# Design review: a minibinder against a synaptotagmin-4-like protein

The target is a synaptotagmin-4-like protein from Plakobranchidae, possibly a single domain of it. Its site combines short helices and neighboring loops, with both hydrophobic and charged side chains.

Target sequence: MGVVEEKISEMRRMEETQNRPREKKTDLGHLQVDLLLDSRQHKLNVGVAQARGLPSQHLTGAPDPYVRITIWQFGQVVNQFQTVVKKNTTAPVYDETFDAQVNVKTKALSHTRIVFSVHDRDRLRGDPLLGLVLMGLGATEDSVIEHWDETMVGNGRRVCRWHYIMEKGETQDA

Starting binder, 65 residues: QRRSMEDMTKEELEELLRELEEQAEAVKRKIAEGGGPDSEADKRLYYALRQQILEARIALVYRDQ

Computed backbone of the complex, before any changes:
Amino acid sequence: MGVVEEKISEMRRMEETQNRPREKKTDLGHLQVDLLLDSRQHKLNVGVAQARGLPSQHLTGAPDPYVRITIWQFGQVVNQFQTVVKKNTTAPVYDETFDAQVNVKTKALSHTRIVFSVHDRDRLRGDPLLGLVLMGLGATEDSVIEHWDETMVGNGRRVCRWHYIMEKGETQDA
Amino acid sequence: QRRSMEDMTKEELEELLRELEEQAEAVKRKIAEGGGPDSEADKRLYYALRQQILEARIALVYRDQ
Repeated sequence: MGVVEEKISEMRRMEETQNRPREKKTDLGHLQVDLLLDSRQHKLNVGVAQARGLPSQHLTGAPDPYVRITIWQFGQVVNQFQTVVKKNTTAPVYDETFDAQVNVKTKALSHTRIVFSVHDRDRLRGDPLLGLVLMGLGATEDSVIEHWDETMVGNGRRVCRWHYIMEKGETQDA
Repeated sequence: QRRSMEDMTKEELEELLRELEEQAEAVKRKIAEGGGPDSEADKRLYYALRQQILEARIALVYRDQ
């Protein structure tokens, strides 16, 4: 009966992607990420350390999560990365970093968006989105706004923070 | 007459930043007190102010490099 429970989980995921108040909905967990801006090398180092509290999507109670990172500047994708897949866990540890070549002019940095998309590897169902963390341009959560701002003025210092994983907005797709 | 942040002195940038932060905090409080008919305009203003604040902070940090 795994198919029936997967169908129910898919229906719940679809229902949860509607734009509802987050503090009153199912907790989607947290993601720990870090950033280091090396403006002299035109490089943004993006780290994905771990997640915790991810929602269960299987009969056995745990997804096979991975994180996709998409970096936009001026509405164009400039980099894309993906972590390895961790199996059967709601608290994956990745400890992965990625170097992104980015435009470091002031206007380019203020028009930069990063989307961390957390997916459950499920080739039968198209790797459902468990949630996302949106940083930089368009961000509305204080923790991510402060993290981005600290990174931009951090003078090469690595800044690492935990963030709530949020439901997909109407315009964001992983 | 609008000046580029790149042309401002450190003191001018610090004053601009204080003014922007005060305005952003005031708009944030207005949004939090409830959505009046101008709620979407206030949100747009808030994020525009946040973007200017970020640009001013970047300008302050990198002027000495």

All structures and binding outcomes here are computed, so they are plausible estimates rather than measurements. Each step mutates the baseline, meaning the best design so far. Mutations are always in the binder, and residues numbered above 65 always belong to the target.

## The contact face of the binder's second helix

Step 1 combines tyrosine 47 to glycine, glutamate 55 to glutamine and tyrosine 62 to histidine. Tyr47 rests on target Thr140, Glu55 bonds with Lys107 and Ser110, and Tyr62 hydrogen-bonds to the Met152 backbone. The combination weakens predicted affinity. No reliable pose emerges; the lost charge and a helix-loosening glycine are both possible causes.

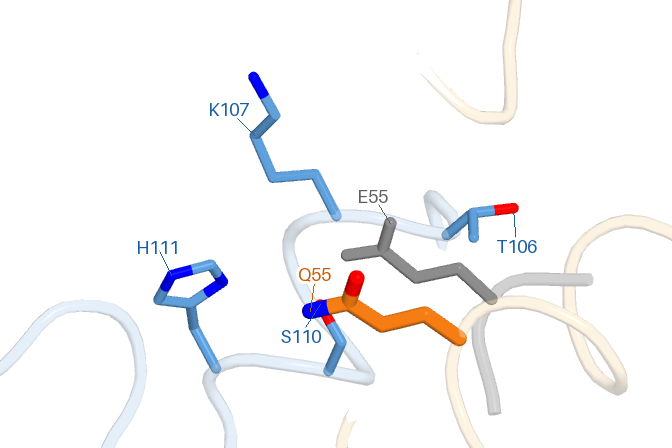
Glutamate 55 to glutamine near target Lys107 and Ser110, with the old side chain gray, the new one orange and target residues blue. Each close-up shows one of several predicted models, with close polar atoms joined by dashes; some don't hold up in repeat predictions, and the text doesn't count them.

Step 2 changes tyrosine 47 to tryptophan, isoleucine 58 to alanine and tyrosine 62 to glutamate. The tyrosines meet Thr140 and Met152, while Ile58 sits against Thr106, Leu109 and Met152. Introduce these and modelled binding declines sharply. The binder's placement becomes uncertain, perhaps partly because alanine cannot fill the space Ile58 leaves.

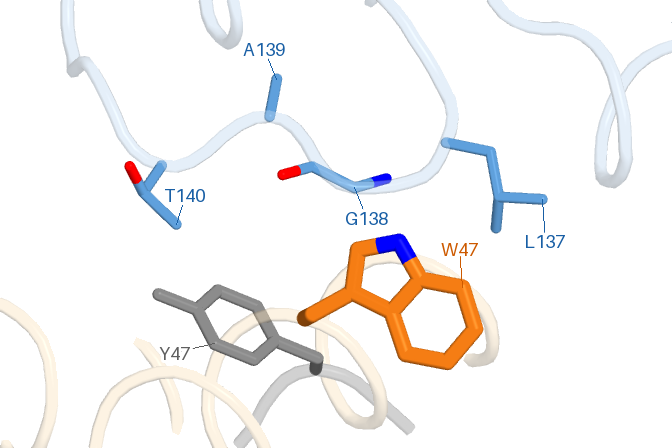
Tyrosine 47 to tryptophan beside target Gly138 and Thr140.

Step 3 is tyrosine 62 to phenylalanine alone, removing the hydroxyl that reaches the Met152 backbone. The predicted outcome against the baseline is a loss. The complex is no longer well defined, suggesting that the starting pose relies on that hydrogen bond.

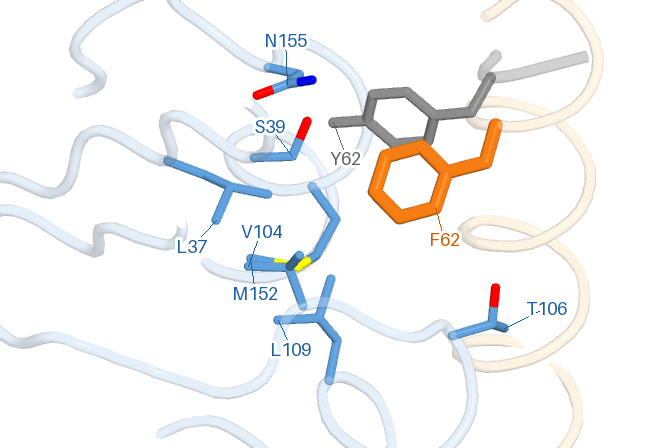
Tyrosine 62 to phenylalanine near target Leu109, Met152 and Asn155.

## Polar contacts around target Asp149 and Ser110

Step 4 pairs glutamine 51 to asparagine with arginine 57 to glutamine. Gln51 grazes Ser110, His111 and Leu137, and Arg57 forms a salt bridge with Asp149. The pair greatly weakens expected affinity and leaves no dependable pose. Neutral glutamine cannot keep the salt bridge, though either mutation may contribute.

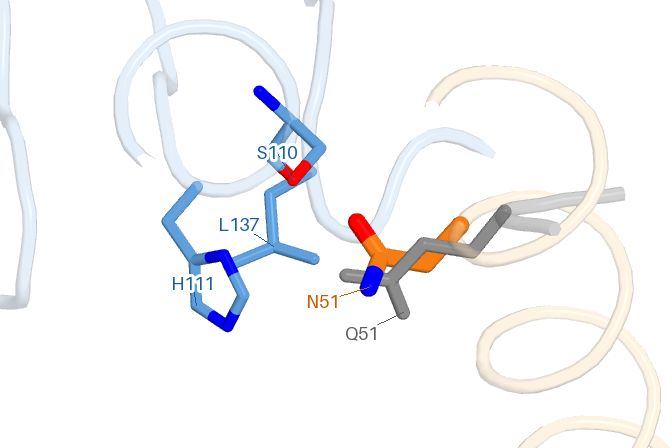
Glutamine 51 to asparagine beside target Ser110, His111 and Leu137.

Step 5 changes arginine 57 to lysine, again at the salt bridge with Asp149. Make this mutation and predicted binding improves, so Lys57 enters the baseline. The bridge persists, the pose shifts, and binder Tyr47 gains contact with Gly138. A more compact positive group may let the helix settle more favorably.

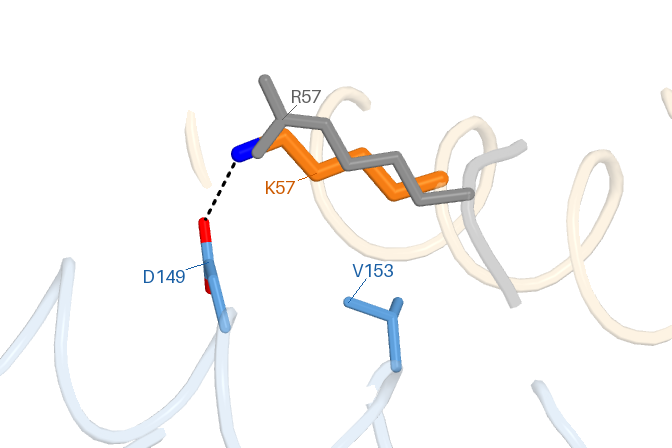
Arginine 57 to lysine with target Asp149 and Val153.

Step 6 takes glutamine 51 to asparagine by itself. In the shifted pose, Gln51 hydrogen-bonds to His111 and lies against Leu137. Relative to the new baseline, the computed result is a loss. Asn51 only brushes Ser110, and both the Tyr47 contact with Gly138 and the Lys57 salt bridge disappear. The shorter amide apparently lacks the reach to hold this arrangement.

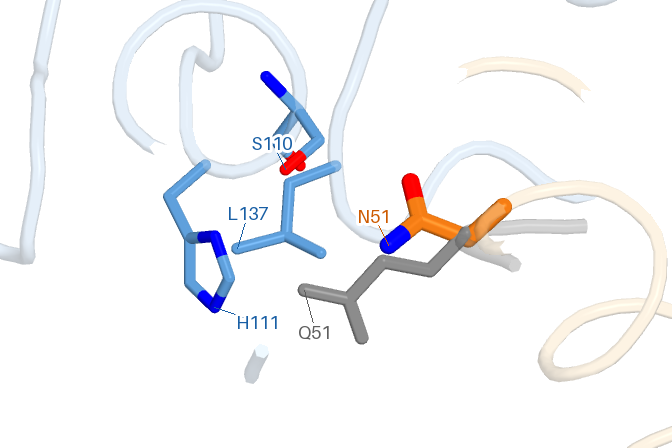
Glutamine 51 to asparagine among target Ser110, His111 and Leu137.

Step 7 brings together glutamate 40 to aspartate, tyrosine 46 to glutamate and glutamate 55 to arginine. Glu40 lies near the like-charged Glu170, Tyr46 covers Ile145, and Glu55 pairs with Lys107. Predicted affinity falls steeply, with no trustworthy pose. Arginine would plausibly repel Lys107, and glutamate is a poor partner for hydrophobic Ile145.

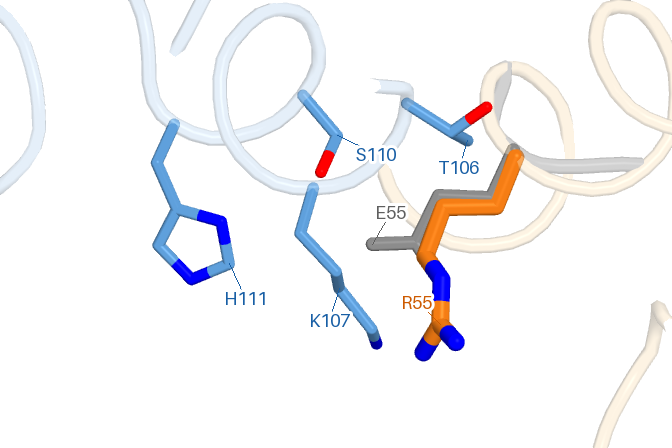
Glutamate 55 to arginine, laid onto the earlier design's pose, near target Lys107 and Ser110.

## The patch around target Met152 and its flanks

Step 8 changes leucine 54 to isoleucine, where the binder nestles among Ser110, Asp149 and Met152. What follows is a decline in modelled binding. Ile54 touches the same residues, so the contacts do not explain the difference.

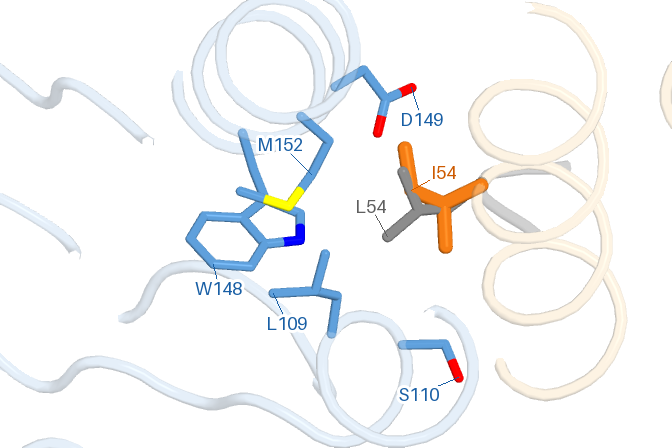
Leucine 54 to isoleucine among target Ser110, Asp149 and Met152.

Step 9 pairs tyrosine 47 to leucine with glutamate 55 to aspartate. Tyr47 lies over Gly138 and Thr140, while Glu55 engages Thr106, Lys107 and Ser110. The predicted outcome is a large loss, and the pose is unresolved. Aspartate keeps the charge but may fall short of its partners; its effect cannot be separated from the leucine's.

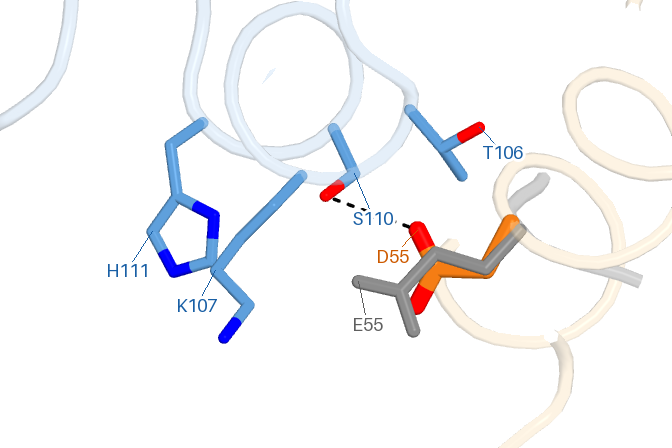
Glutamate 55 to aspartate near target Thr106, Lys107 and Ser110.

Step 10 repeats tyrosine 47 to leucine at Gly138 and Thr140, adding valine 61 to isoleucine at the contact with Val153. This markedly weakens computed affinity and gives no credible pose. Leu47 is common to this step and the previous one, which makes it a suspect without isolating it.

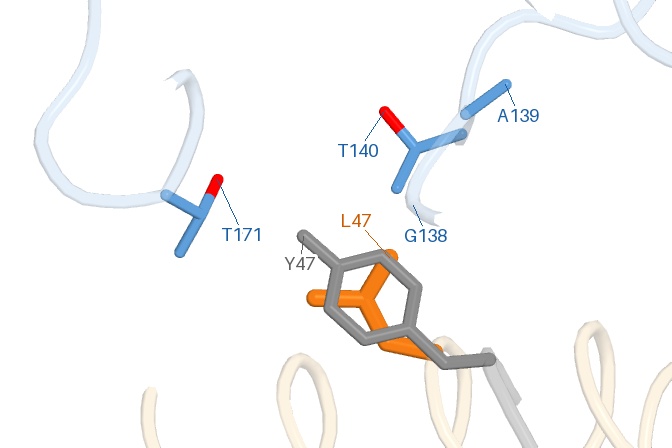
Tyrosine 47 to leucine beside target Gly138, Ala139 and Thr140.

Step 11 changes isoleucine 58 to glutamate, facing Thr106, Leu109 and Met152. Introduce it and expected binding drops heavily. The binder cannot be placed reliably, probably because burying a charge on this largely nonpolar patch is costly.

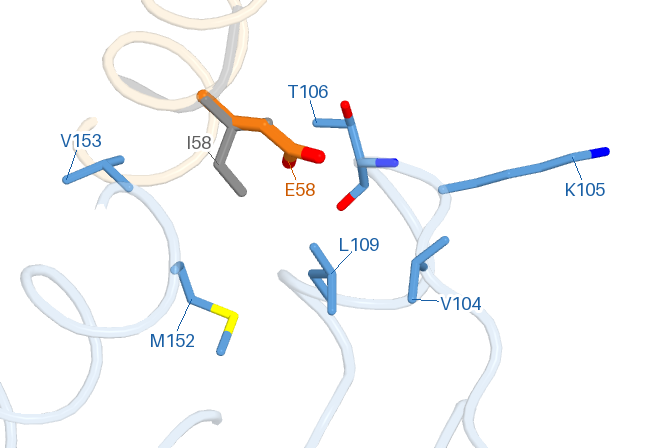
Isoleucine 58 to glutamate, laid onto the earlier design's pose, with target Thr106, Leu109 and Met152.

Step 12 is tyrosine 62 to isoleucine; in the current baseline, Tyr62 only skims Met152. The predicted outcome is a wash, and the baseline stands. Ile62 makes no lasting contact. The contrast with step 3 suggests that this position matters less once its hydrogen bond is already gone.

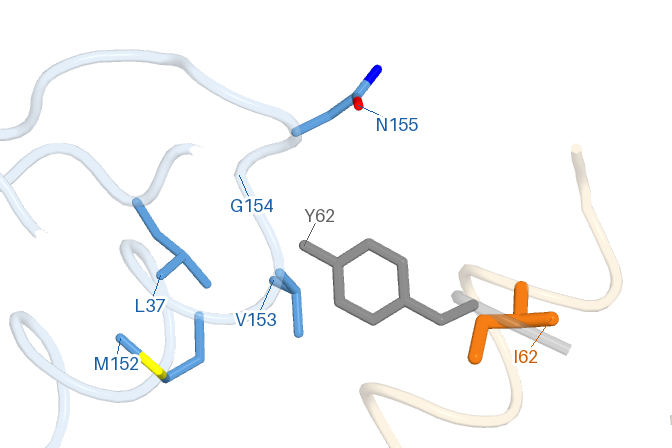
Tyrosine 62 to isoleucine near target Met152 and Val153.

Step 13 combines glutamate 40 to phenylalanine, tyrosine 47 to glutamate and leucine 54 to phenylalanine. Glu40 is near Glu170, Tyr47 covers Gly138 and Thr140, and Leu54 meets Ser110, Asp149 and Met152. The set weakens predicted affinity. Phe40 finds no steady partner, Glu47 moves to Leu137, and Phe54 trades Asp149 for Leu109 and Trp148. Binder Ile58 slides from Leu109 to Val153, so crowding by the ring may share the blame with the lost loop contacts.

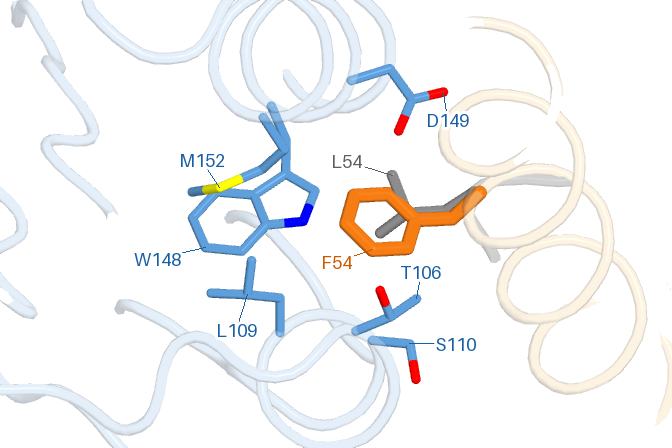
Leucine 54 to phenylalanine among target Leu109, Trp148 and Met152.

Step 14 changes arginine 44 to proline, glutamine 51 to isoleucine and leucine 54 to lysine. Arg44 has no stable target contact, Gln51 bonds to His111, and Leu54 sits against Met152. Together they bring a severe decline in modelled binding, with no clear pose. Proline within a helix, a lost hydrogen bond and a buried charge could each contribute.

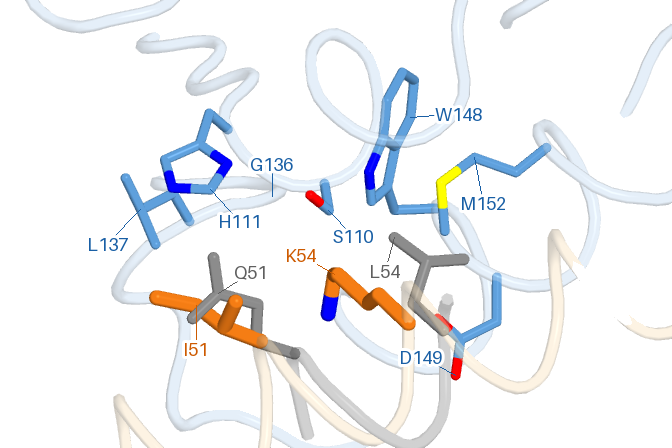
Leucine 54 to lysine and glutamine 51 to isoleucine near target His111, Leu137 and Met152.

## The target loops and the rim

Step 15 combines glutamate 11 to proline, alanine 32 to aspartate and valine 61 to lysine. Glu11 and Ala32 lie in the binder's first helix without steady target contacts, while Val61 touches Val153. The predicted outcome is a gain, and all three mutations carry forward. Lys61 still rests on Val153 and adds hydrogen bonds to the backbone of Val153 and Gly154. Binder Tyr46 picks up Thr140, while binder Lys28 loses its salt bridge with Asp142. Since Pro11 and Asp32 stay off the target, lysine reaching backbone carbonyls is a reasonable explanation, but no variant isolates it.

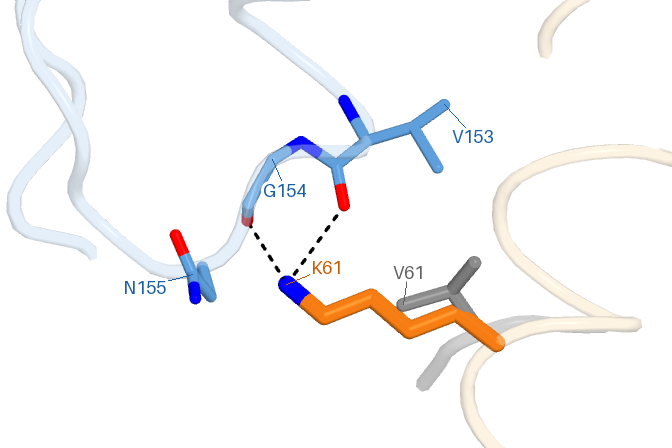
Valine 61 to lysine beside target Val153, Gly154 and Asn155.

Step 16 pairs methionine 5 to leucine with tyrosine 47 to isoleucine. Met5 is in a binder loop with no regular target partner, and Tyr47 spans Gly138 and Thr140. The pair improves computed affinity and joins the baseline. Leu5 remains unengaged and Ile47 keeps only Gly138, so the contacts offer no clear reason for the gain.

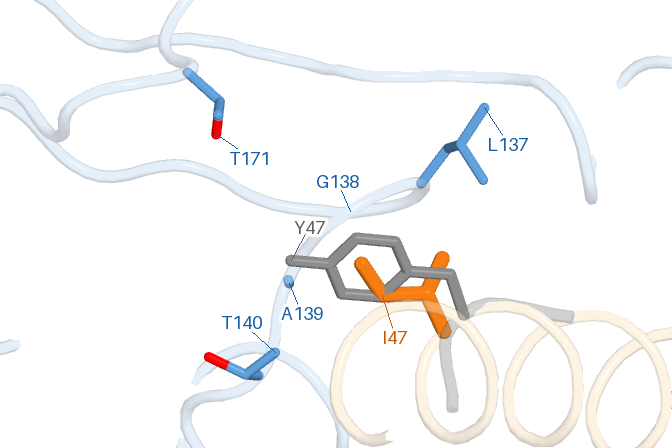
Tyrosine 47 to isoleucine beside target Gly138 and Thr140.

Step 17 changes serine 39 to valine and alanine 59 to leucine, at binder positions that do not consistently touch the target. Introduce both and predicted binding shows no real shift, so neither is kept. Val39 stays free, Leu59 reaches Thr106, Ile47 gains Thr140, and packing against Ser110 passes from Leu54 to Gln51. These changes may simply offset one another.

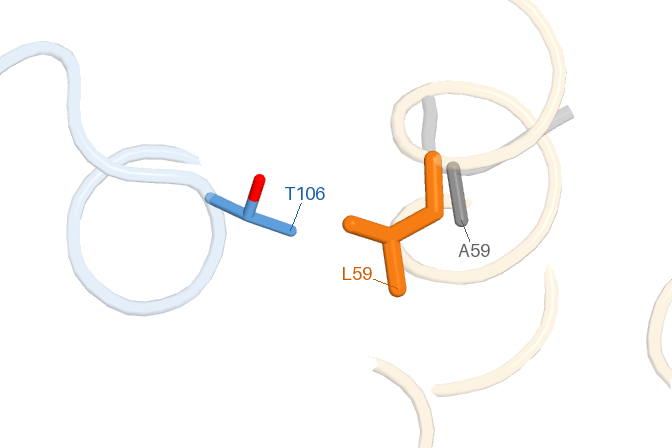
Alanine 59 to leucine beside target Thr106.

## The whole interface

The best design comes from step 16, and its predicted binding is far better than the starting binder's. It carries methionine 5 to leucine, glutamate 11 to proline, alanine 32 to aspartate, tyrosine 47 to isoleucine, arginine 57 to lysine and valine 61 to lysine.

Final binder: QRRSLEDMTKPELEELLRELEEQAEAVKRKIDEGGGPDSEADKRLYIALRQQILEAKIALKYRDQ

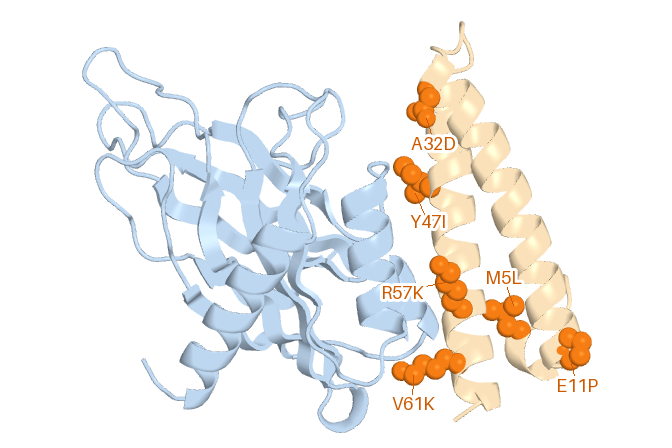
The final complex, with the target pale blue, the binder pale orange and side chains that differ from the start as orange spheres.

The predictions favor a binder helix with an aliphatic center: Leu54 against target Ser110 and Met152, and Ile58 against Thr106 and Leu109. Around it they favor long polar side chains. Glu55 pairs with Lys107, Gln51 reaches the Ser110 backbone and Leu137, Arg50 and Lys57 meet Asp149, and Lys61 bonds to the backbone of Val153 and Gly154. Binder Lys43, Tyr46 and Ile47 cover the region of Gly138, Thr140 and Ile145, while Tyr62 appears replaceable once its hydrogen bond is gone.

Single mutations argue against glutamate at binder position 58, isoleucine at 54 and a shorter amide at 51. With less certainty, because the evidence comes from combinations, the predictions also disfavor shortening, neutralizing or reversing Glu55, a ring or charge at 54, leucine at 47, and glycine or proline within the contact helix.